# Nanobody recognition of a RelE/ParE family toxin

The target is a type II toxin-antitoxin system RelE/ParE family toxin from Corallococcus.

Target sequence: MSQSSARNRLVLPYRVHYAPPAWREVGRMSSEAFEALQQTLARLAERSKTHDSVAGPARHRVEGHDLELVYEKDPRASTLTLLAVTRLG

Starting nanobody, numbered sequentially along the chain: QVQLVESGGGLVQAGGSLRLSCAASGFTISDLPMAWFRRAPGKEREFVAAIEAGDGYTFYTDSVKGRFTISRDHAKNTVSLQMNSLRPEDTAVYYCATVDVALRRGYWGQGTRVTVSA

Folding the sequences together gives this model.
């Protein structure tokens, strides 16, 4: 039954938070862009904490959707904060 | 299945108050961030307020700060928006929403209408 539960919840090392600028953009996004953003965030939050560095904000371009996200990981707090989403087009 | 159902909208005079409620099913409300958005006639949907997963840090758009309060009731699995000092420009359909990064999905309620008369 490989497809019996499309809603299985992943266990993620990082809890994702949205800063106010990110919430503002989420409210404006197309469904396709929103889905791509969530898939990108899940991939970033899935990485093992033991290999992440403590650094300032990082940027990640969402392929095919003309979006760039700015995020920050805090391995000690187990959080990934989406600080902003910028439209590139 | 995740579902969000808003209630508590209605007609109120300027200066009045309303409390919106969002009943969540399919998840525990403290596990996901919750937000309220609104859409006035002829306008784009805009962010109003959010409460983070876990310990519940809250934040608001500037135009409602000090007048609106977002909160959670874990026993009822609801998130609420207390709206005080209402103004005609607060007239909109209000939507609650959540995002579940682990499932790569977002969820929206159907909305509840708030009308603020002068």
């Amino acid at each position: 039954m490989s497809q019996s539960s499309a809603r299985n919840r992943l266990v993620l090392p990082y809890r994702v938070h949205y800063a106010p600028p990110a919430w503002r953009e989420v409210g404006r996004m197309s469904s396709e862009a929103f889905e791509a953003l969530q898939q990108t965030l899940a991939r970033l939050a899935e990485r093992s904490k033991t290999h992440d560095s403590v650094a300032g904000p990082a940027r990640h371009r969402v392929e095919g959707h003309d979006l760039e996200l700015v995020y920050e990981k805090d391995p000690r707090a187990s959080t990934l904060t989406l600080l902003a989403v910028t439209r590139l087009g | 299945q995740v579902q969000l159902v808003e209630s508590g909208g209605g007609l109120v005079q300027a200066g009045g108050s309303l409390r919106l409620s969002c009943a969540a099913s399919g998840f525990t409300i403290s596990d996901l961030p919750m937000a309220w958005f609104r859409r006035a006639p002829g306008k784009e949907r805009e962010f109003v307020a959010a409460i983070e997963a876990g310990d519940g840090y809250t934040f608001y758009t500037d135009s409602v700060k000090g007048r609106f309060t977002i909160s959670r009731d874990h026993a009822k699995n609801t998130v609420s928006l207390q709206m005080n000092s209402l103004r005609p420009e607060d007239t909109a359909v209000y939507y609650c929403a959540t995002v579940d990064v682990a499932l790569r999905r977002g969820y929206w309620g159907q909305g509840t209408r708030v009308t603020v008369s002068a």

All structures and changes in binding described here come from computation, not from measurement.

## The CDR3 loop and its surroundings

The first design changes Ala102 to Thr in the nanobody's CDR3 and is expected to reduce affinity relative to the starting sequence, which serves as the reference. Ala102 rests against Arg9, Leu10 and Leu12 of the target. The branched threonine may be too large for this space, although the variant yields no reliable model of the complex in which to check. Alanine is retained.

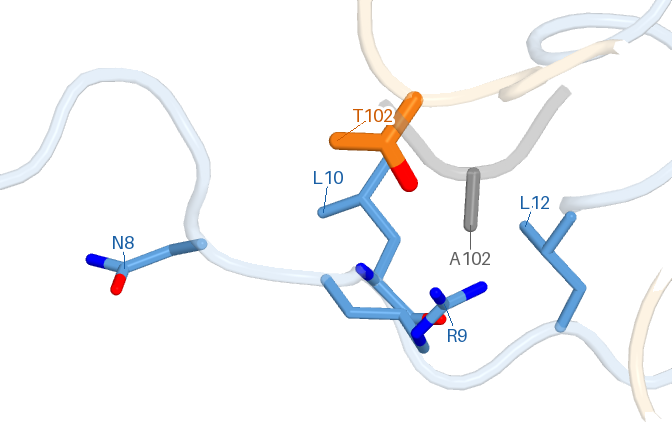
Ala102 to Thr, laid onto the reference pose near target Arg9, Leu10 and Leu12, with the old side chain in gray, the new one in orange and target residues in blue. Each close-up shows one of several predicted models, with close polar atoms joined by dashes; the text follows the consensus of the predictions, so the two can differ.

Combining Leu103 to Asp with Arg104 to Leu is also predicted to reduce affinity. In the reference, Leu103 lies against target Arg9, while Arg104 runs along target Gln38, Gln39 and Ala42 and forms a salt bridge with Glu46. The variant cannot be placed on the target with confidence, and neither mutation can be singled out. Both are discarded.

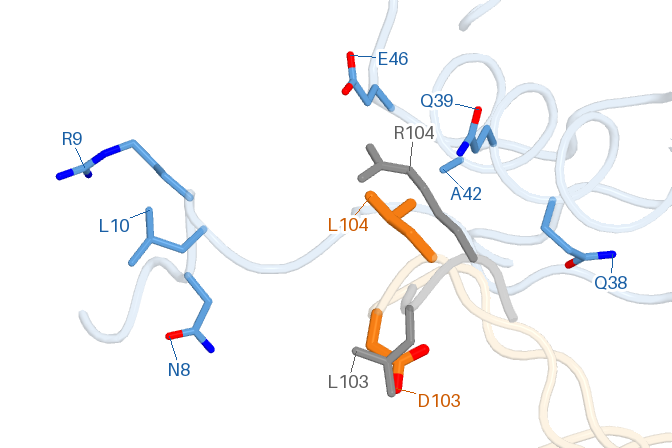
Leu103 to Asp and Arg104 to Leu, with target Arg9, Gln38, Gln39, Ala42 and Glu46.

With Ala102 to Glu, the expected affinity again falls. Glutamate could in principle pair with target Arg9, but it would also bring a charge up to Leu10 and Leu12, and no dependable binding geometry emerges. Together with the threonine result, this suggests that the site suits a small nonpolar residue. The reference is unchanged.

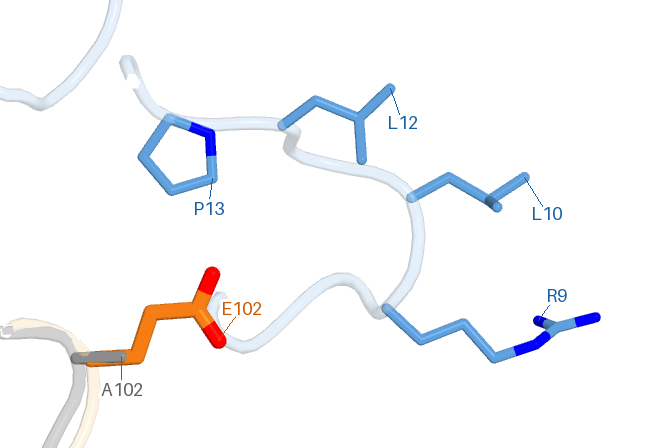
Ala102 to Glu beside target Arg9, Leu10, Leu12 and Pro13.

Phe27 to Gln in CDR1, together with Arg104 to Gly in CDR3, is expected to enhance affinity. Neither residue at position 27 makes a persistent contact with the target. Glycine gives up the arginine's packing and its salt bridge to target Glu46, and only grazes Glu35, Gln38 and Gln39. The contacts therefore do not explain the gain, which cannot be assigned to either mutation alone. This design becomes the reference.

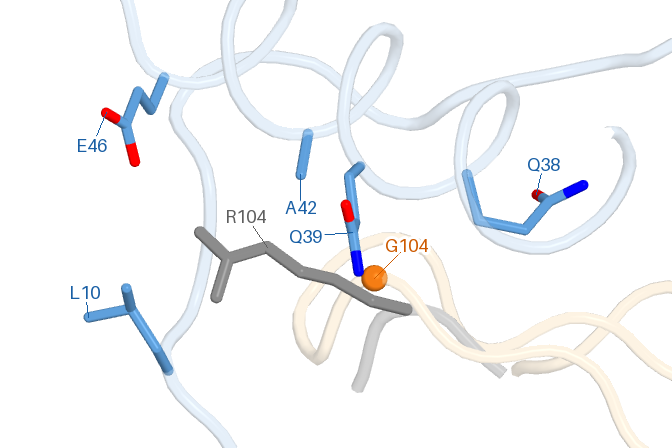
Arg104 to Gly, with target Gln38, Gln39, Ala42 and Glu46.

## CDR1 and CDR2 at the target strand

The next design pairs Pro33 to Met in CDR1 with Glu52 to Ser in CDR2, and its predicted affinity is lower. Methionine keeps the proline's contact with target Trp23 and reaches Tyr18, but the short serine loses the hydrogen bond and most of the packing that glutamate makes with target His17. Elsewhere, binder Phe47, Val99 and Trp108 lose contact with target Arg24, Tyr18 and Phe34, respectively, which suggests a wider shift in how the nanobody sits. Neither mutation is kept.

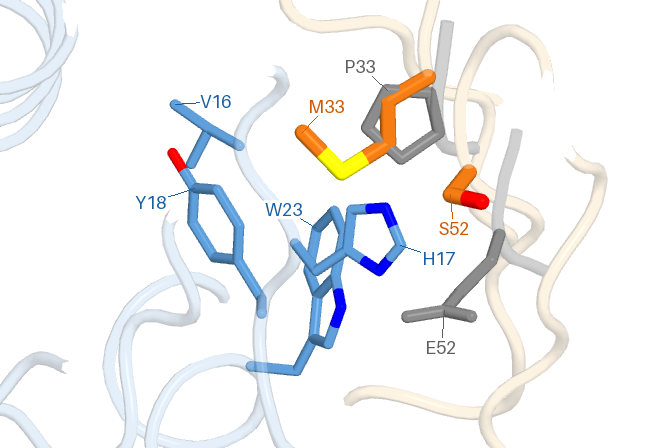
Pro33 to Met and Glu52 to Ser, with target His17, Tyr18 and Trp23.

A design carrying Pro33 to Tyr, Gly54 to Gln, Asp100 to Trp and Tyr107 to Phe is expected to reduce affinity. Tyr33 exchanges the contact with target Trp23 for packing against Val16 and Tyr18 and a hydrogen bond to the Val16 backbone. Gln54 forms a hydrogen bond to target Arg15, and binder Arg45 gains one to the backbone of target Met29. Positions 100 and 107 have little or no contact before or after. However, binder Phe47 and Val99 again part from target Arg24 and Tyr18. The new hydrogen bonds apparently do not make up for the disturbed packing, and the reference stands.

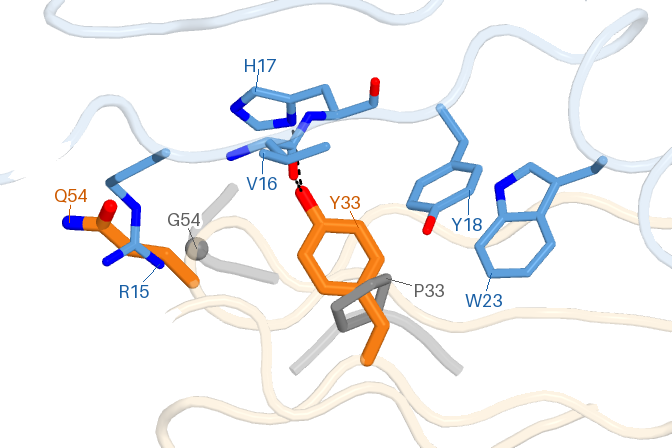
Pro33 to Tyr and Gly54 to Gln, with target Arg15, Val16, Tyr18 and Trp23.

## The helical face of the target and the binder's periphery

Val99 to Ala, alone in CDR3, is expected to enhance affinity greatly. Valine touches target Tyr18, Phe34 and Gln38, whereas alanine keeps Phe34 and Gln38 and no longer reaches Tyr18. One plausible reading is that the branched valine crowds this space between strand and helix, so that trimming it lets the surrounding surfaces fit better. Ala99 is carried forward in the new reference.

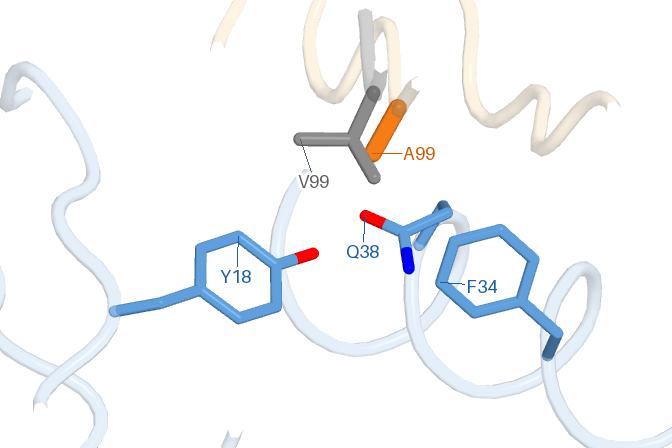
Val99 to Ala among target Tyr18, Phe34 and Gln38.

Changing Gly104 to Gln leaves the predicted affinity essentially unaltered. Where glycine only brushes the helical surface, glutamine lies against target Gln39 and Ala42. Any benefit from this contact may be offset by the cost of ordering a flexible side chain, and Gly104 stays.

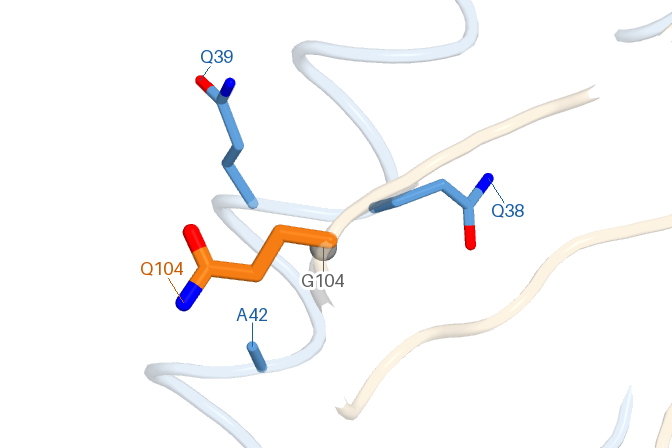
Gly104 to Gln, with target Gln38, Gln39 and Ala42.

Gln27 to Phe, Asp31 to Asn and Met34 to Val in CDR1, combined with Tyr57 to Lys in CDR2, are expected to enhance affinity. The first of these restores the starting residue. None of the four positions engages the target consistently, before or after, so direct contacts offer no explanation. An effect on loop conformation or on overall charge is possible, but the individual contributions are unresolved. All four mutations enter the reference.

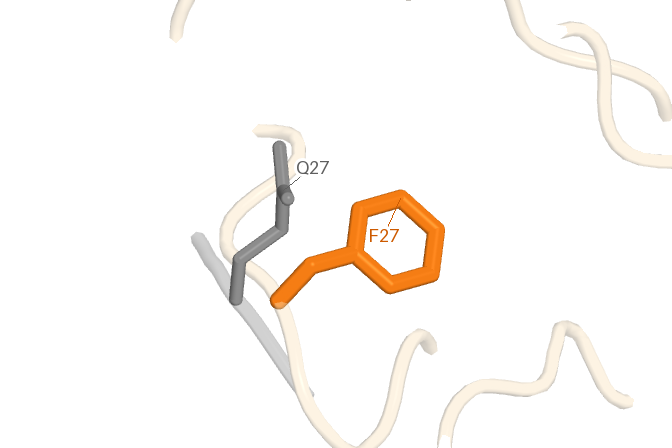
Gln27 to Phe, with no target residue close enough to be drawn.

Introducing Phe59 to Pro in CDR2 and Val101 to Tyr in CDR3 lowers the expected affinity. Phe59 sits against target Pro20, which the replacement proline only skims. Val101 occupies a hydrophobic patch formed by target Val16, Leu41 and Ala42, whereas tyrosine leaves the helical residues and lies along Tyr14, Arg15 and Val16. Binder Trp108 also loses its contact with target Ser31. Either mutation could be responsible, and both are set aside.

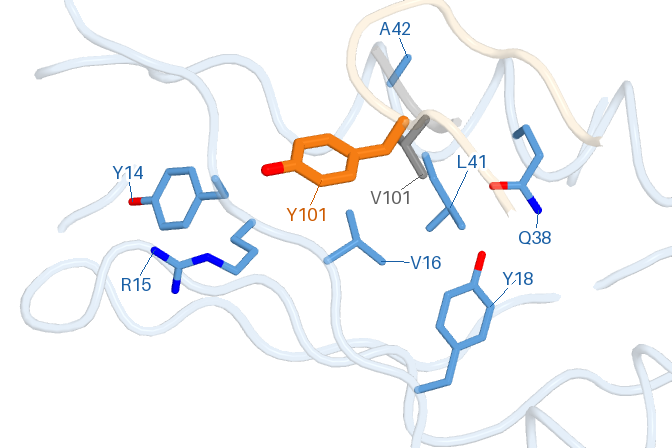
Val101 to Tyr, with target Tyr14, Arg15, Val16, Leu41 and Ala42.

Val101 to Trp on its own is likewise predicted to reduce affinity. Tryptophan packs against target Arg15 and Val16 and forms a hydrogen bond to the Tyr14 backbone, but it abandons Leu41 and Ala42, and binder Trp108 again separates from target Ser31. Both aromatic residues thus seem too large for the patch where valine spans strand and helix. The reference keeps Val101.

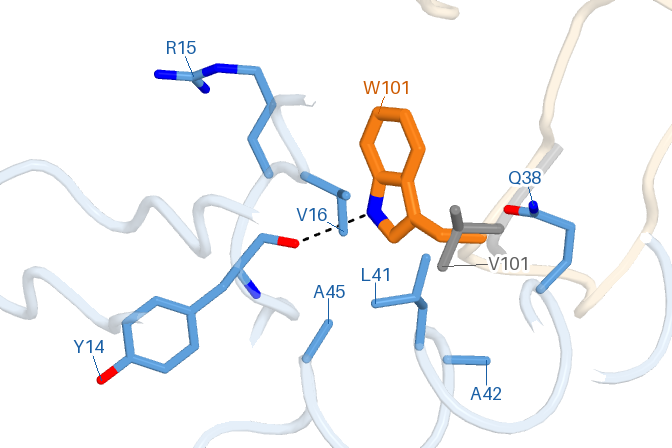
Val101 to Trp, with target Tyr14, Arg15, Val16, Leu41 and Ala42.

No appreciable change in affinity is expected from Gly104 to Arg, a return to the starting residue. Arginine regains contact with target Gln39 and Ala42 and the salt bridge to Glu46, but it also approaches the positive charge of target Arg43, so attraction and repulsion may cancel. Gly104 remains, although the similar results for glycine, glutamine and arginine caution against crediting it with the earlier gain.

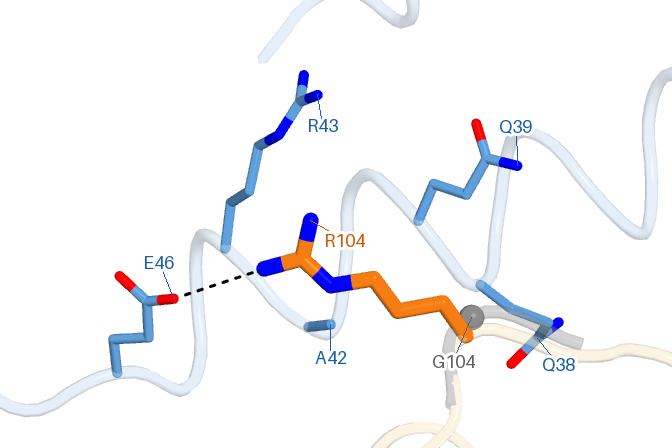
Gly104 to Arg, with target Gln39, Ala42, Arg43 and Glu46.

## Around target Trp23 and Glu35

Ala50 to Gly in CDR2, with Gly106 to Arg in CDR3, is expected to reduce affinity sharply. In the reference, the Ala50 methyl group meets target Trp23, and the Gly106 backbone forms a hydrogen bond with target Glu35. The variant has no trustworthy bound structure, so the cause is uncertain. Removing the methyl group could leave a gap beside the tryptophan, and a long side chain at 106 could obstruct the close approach of the backbone. Neither mutation is adopted.

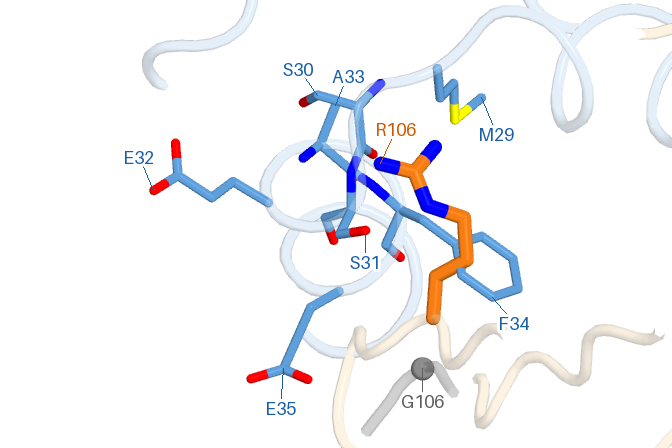
Gly106 to Arg, laid onto the reference pose near target Ser31, Phe34 and Glu35.

Phe59 to Met is predicted to be roughly neutral for affinity. Methionine preserves the contact with target Pro20 and also reaches Trp23, which suggests that a flexible hydrophobic chain can stand in for the aromatic ring. With no clear advantage to the change, Phe59 is kept.

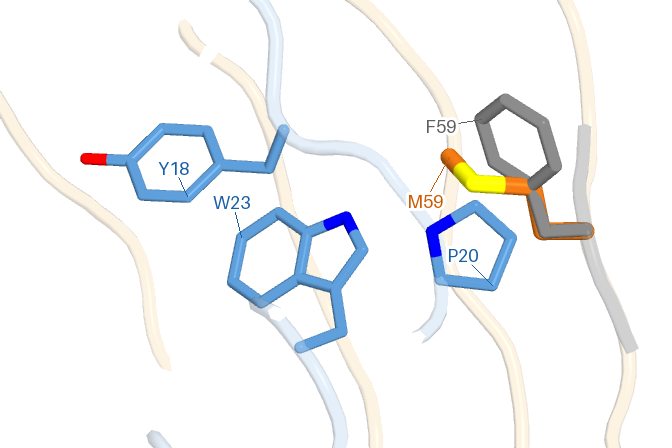
Phe59 to Met, with target Tyr18, Pro20 and Trp23.

When Pro33 to Met is paired with Gly104 to Val, a large reduction in affinity is expected. Methionine touches target Tyr18 and Trp23, as proline does in the current reference, while Val104 makes no lasting contact. The losses lie elsewhere: binder Phe47 leaves target Arg24, and the backbone hydrogen bond from binder Gly106 to target Glu35 disappears. Extra bulk at 33 or a more constrained CDR3 could each contribute, and the design is not carried forward.

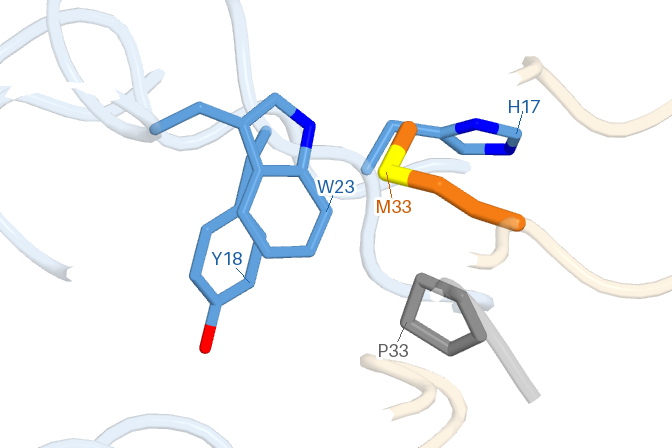
Pro33 to Met beside target His17, Tyr18 and Trp23.

Pro33 to Leu, with no accompanying mutation, strongly reduces the predicted affinity. Leucine still meets target Tyr18 and Trp23, but the binder's framework residues Phe37 and Phe47 lose their contacts with target Trp23 and Arg24, respectively. Every design with a larger residue at 33, whether methionine, tyrosine or leucine, loses this Phe47 contact. The compact, rigid proline therefore probably allows the framework to seat against the target helix, and it is retained.

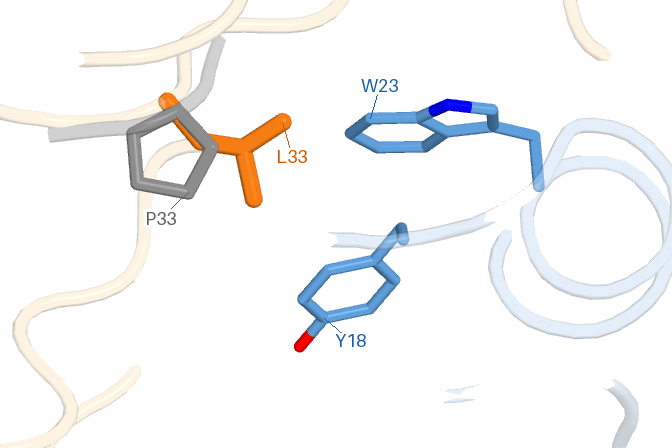
Pro33 to Leu beside target Tyr18 and Trp23.

## The rim of the interface

Tyr107 to Phe, now made in isolation, is expected to leave affinity much as it is. Either ring at this CDR3 position makes only glancing contact with target Phe34, so the hydroxyl group appears to contribute little. The reference keeps tyrosine.

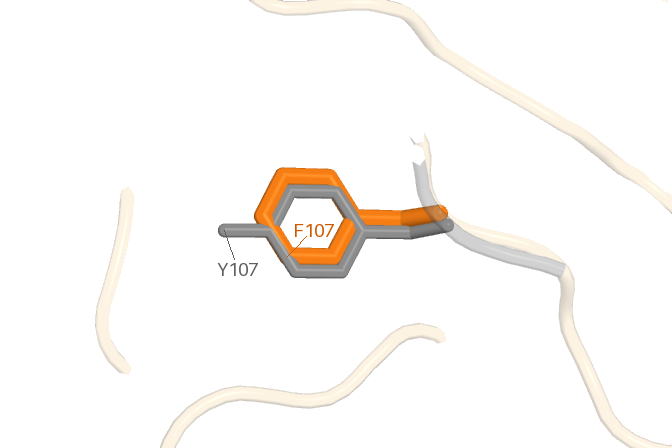
Tyr107 to Phe, with no target residue near enough to be shown.

For Asp55 to Asn in CDR2, the expected affinity is also comparable to that of the reference. Aspartate has no stable contact with the target, and asparagine comes only marginally within reach of target His17. The negative charge seems unimportant here, and the mutation is not retained.

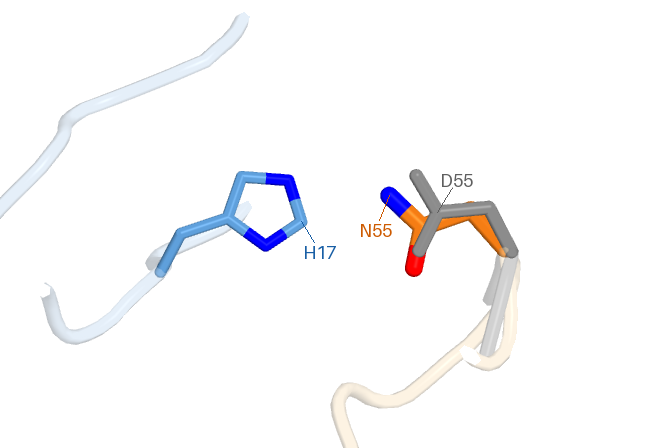
Asp55 to Asn near target His17.

## The interface as a whole

The best design is the standing reference, which differs from the start by Asp31 to Asn, Met34 to Val, Tyr57 to Lys, Val99 to Ala and Arg104 to Gly. Its affinity is expected to be far higher than that of the starting nanobody, and its interface is modelled with confidence.

Final sequence: QVQLVESGGGLVQAGGSLRLSCAASGFTISNLPVAWFRRAPGKEREFVAAIEAGDGKTFYTDSVKGRFTISRDHAKNTVSLQMNSLRPEDTAVYYCATADVALGRGYWGQGTRVTVSA

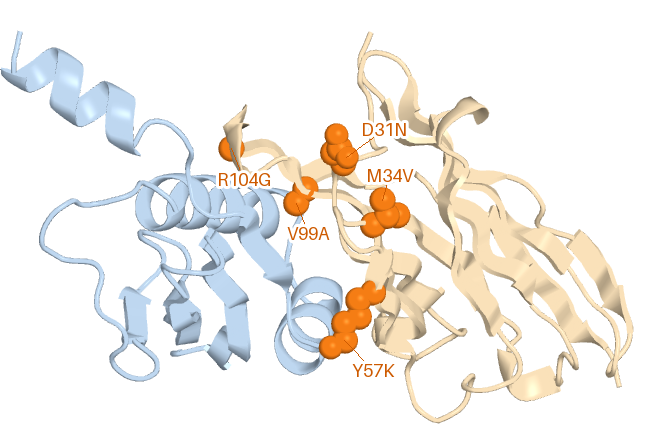
The whole final complex, with the target in pale blue, the nanobody in pale orange and the side chains that differ from the start as orange spheres.

The predictions favor a binder that encloses target Trp23 in a closely fitted nonpolar surface, built from the compact Pro33, Ala35 and Ala50 and the aromatic framework residues Phe37 and Phe47. Beside this core, a hydrophobic residue at 59, either phenylalanine or methionine, covers target Pro20, and binder Trp108 lies against target Val26, Ser31 and Phe34. Polar contacts complete the modelled interface, although none is tested in isolation. Binder Glu52 forms a hydrogen bond with target His17, binder Arg45 with the backbone of target Gly27, and the backbone of binder Gly106 with target Glu35. Binder Glu44 and Arg105 form salt bridges with target Arg28 and Glu35, respectively.

In CDR3, the predictions favor small nonpolar side chains: alanine at 99, which gives the only gain traced to a single mutation, valine at 101 and alanine at 102. Position 104 accepts glycine, glutamine or arginine, and positions 55 and 107 tolerate conservative changes. The models argue against added bulk at 33, 101 and 102, and against changing Ala50 to Gly together with Gly106 to Arg. On this target, a new contact or hydrogen bond is not expected to help when it comes at the expense of the existing hydrophobic fit.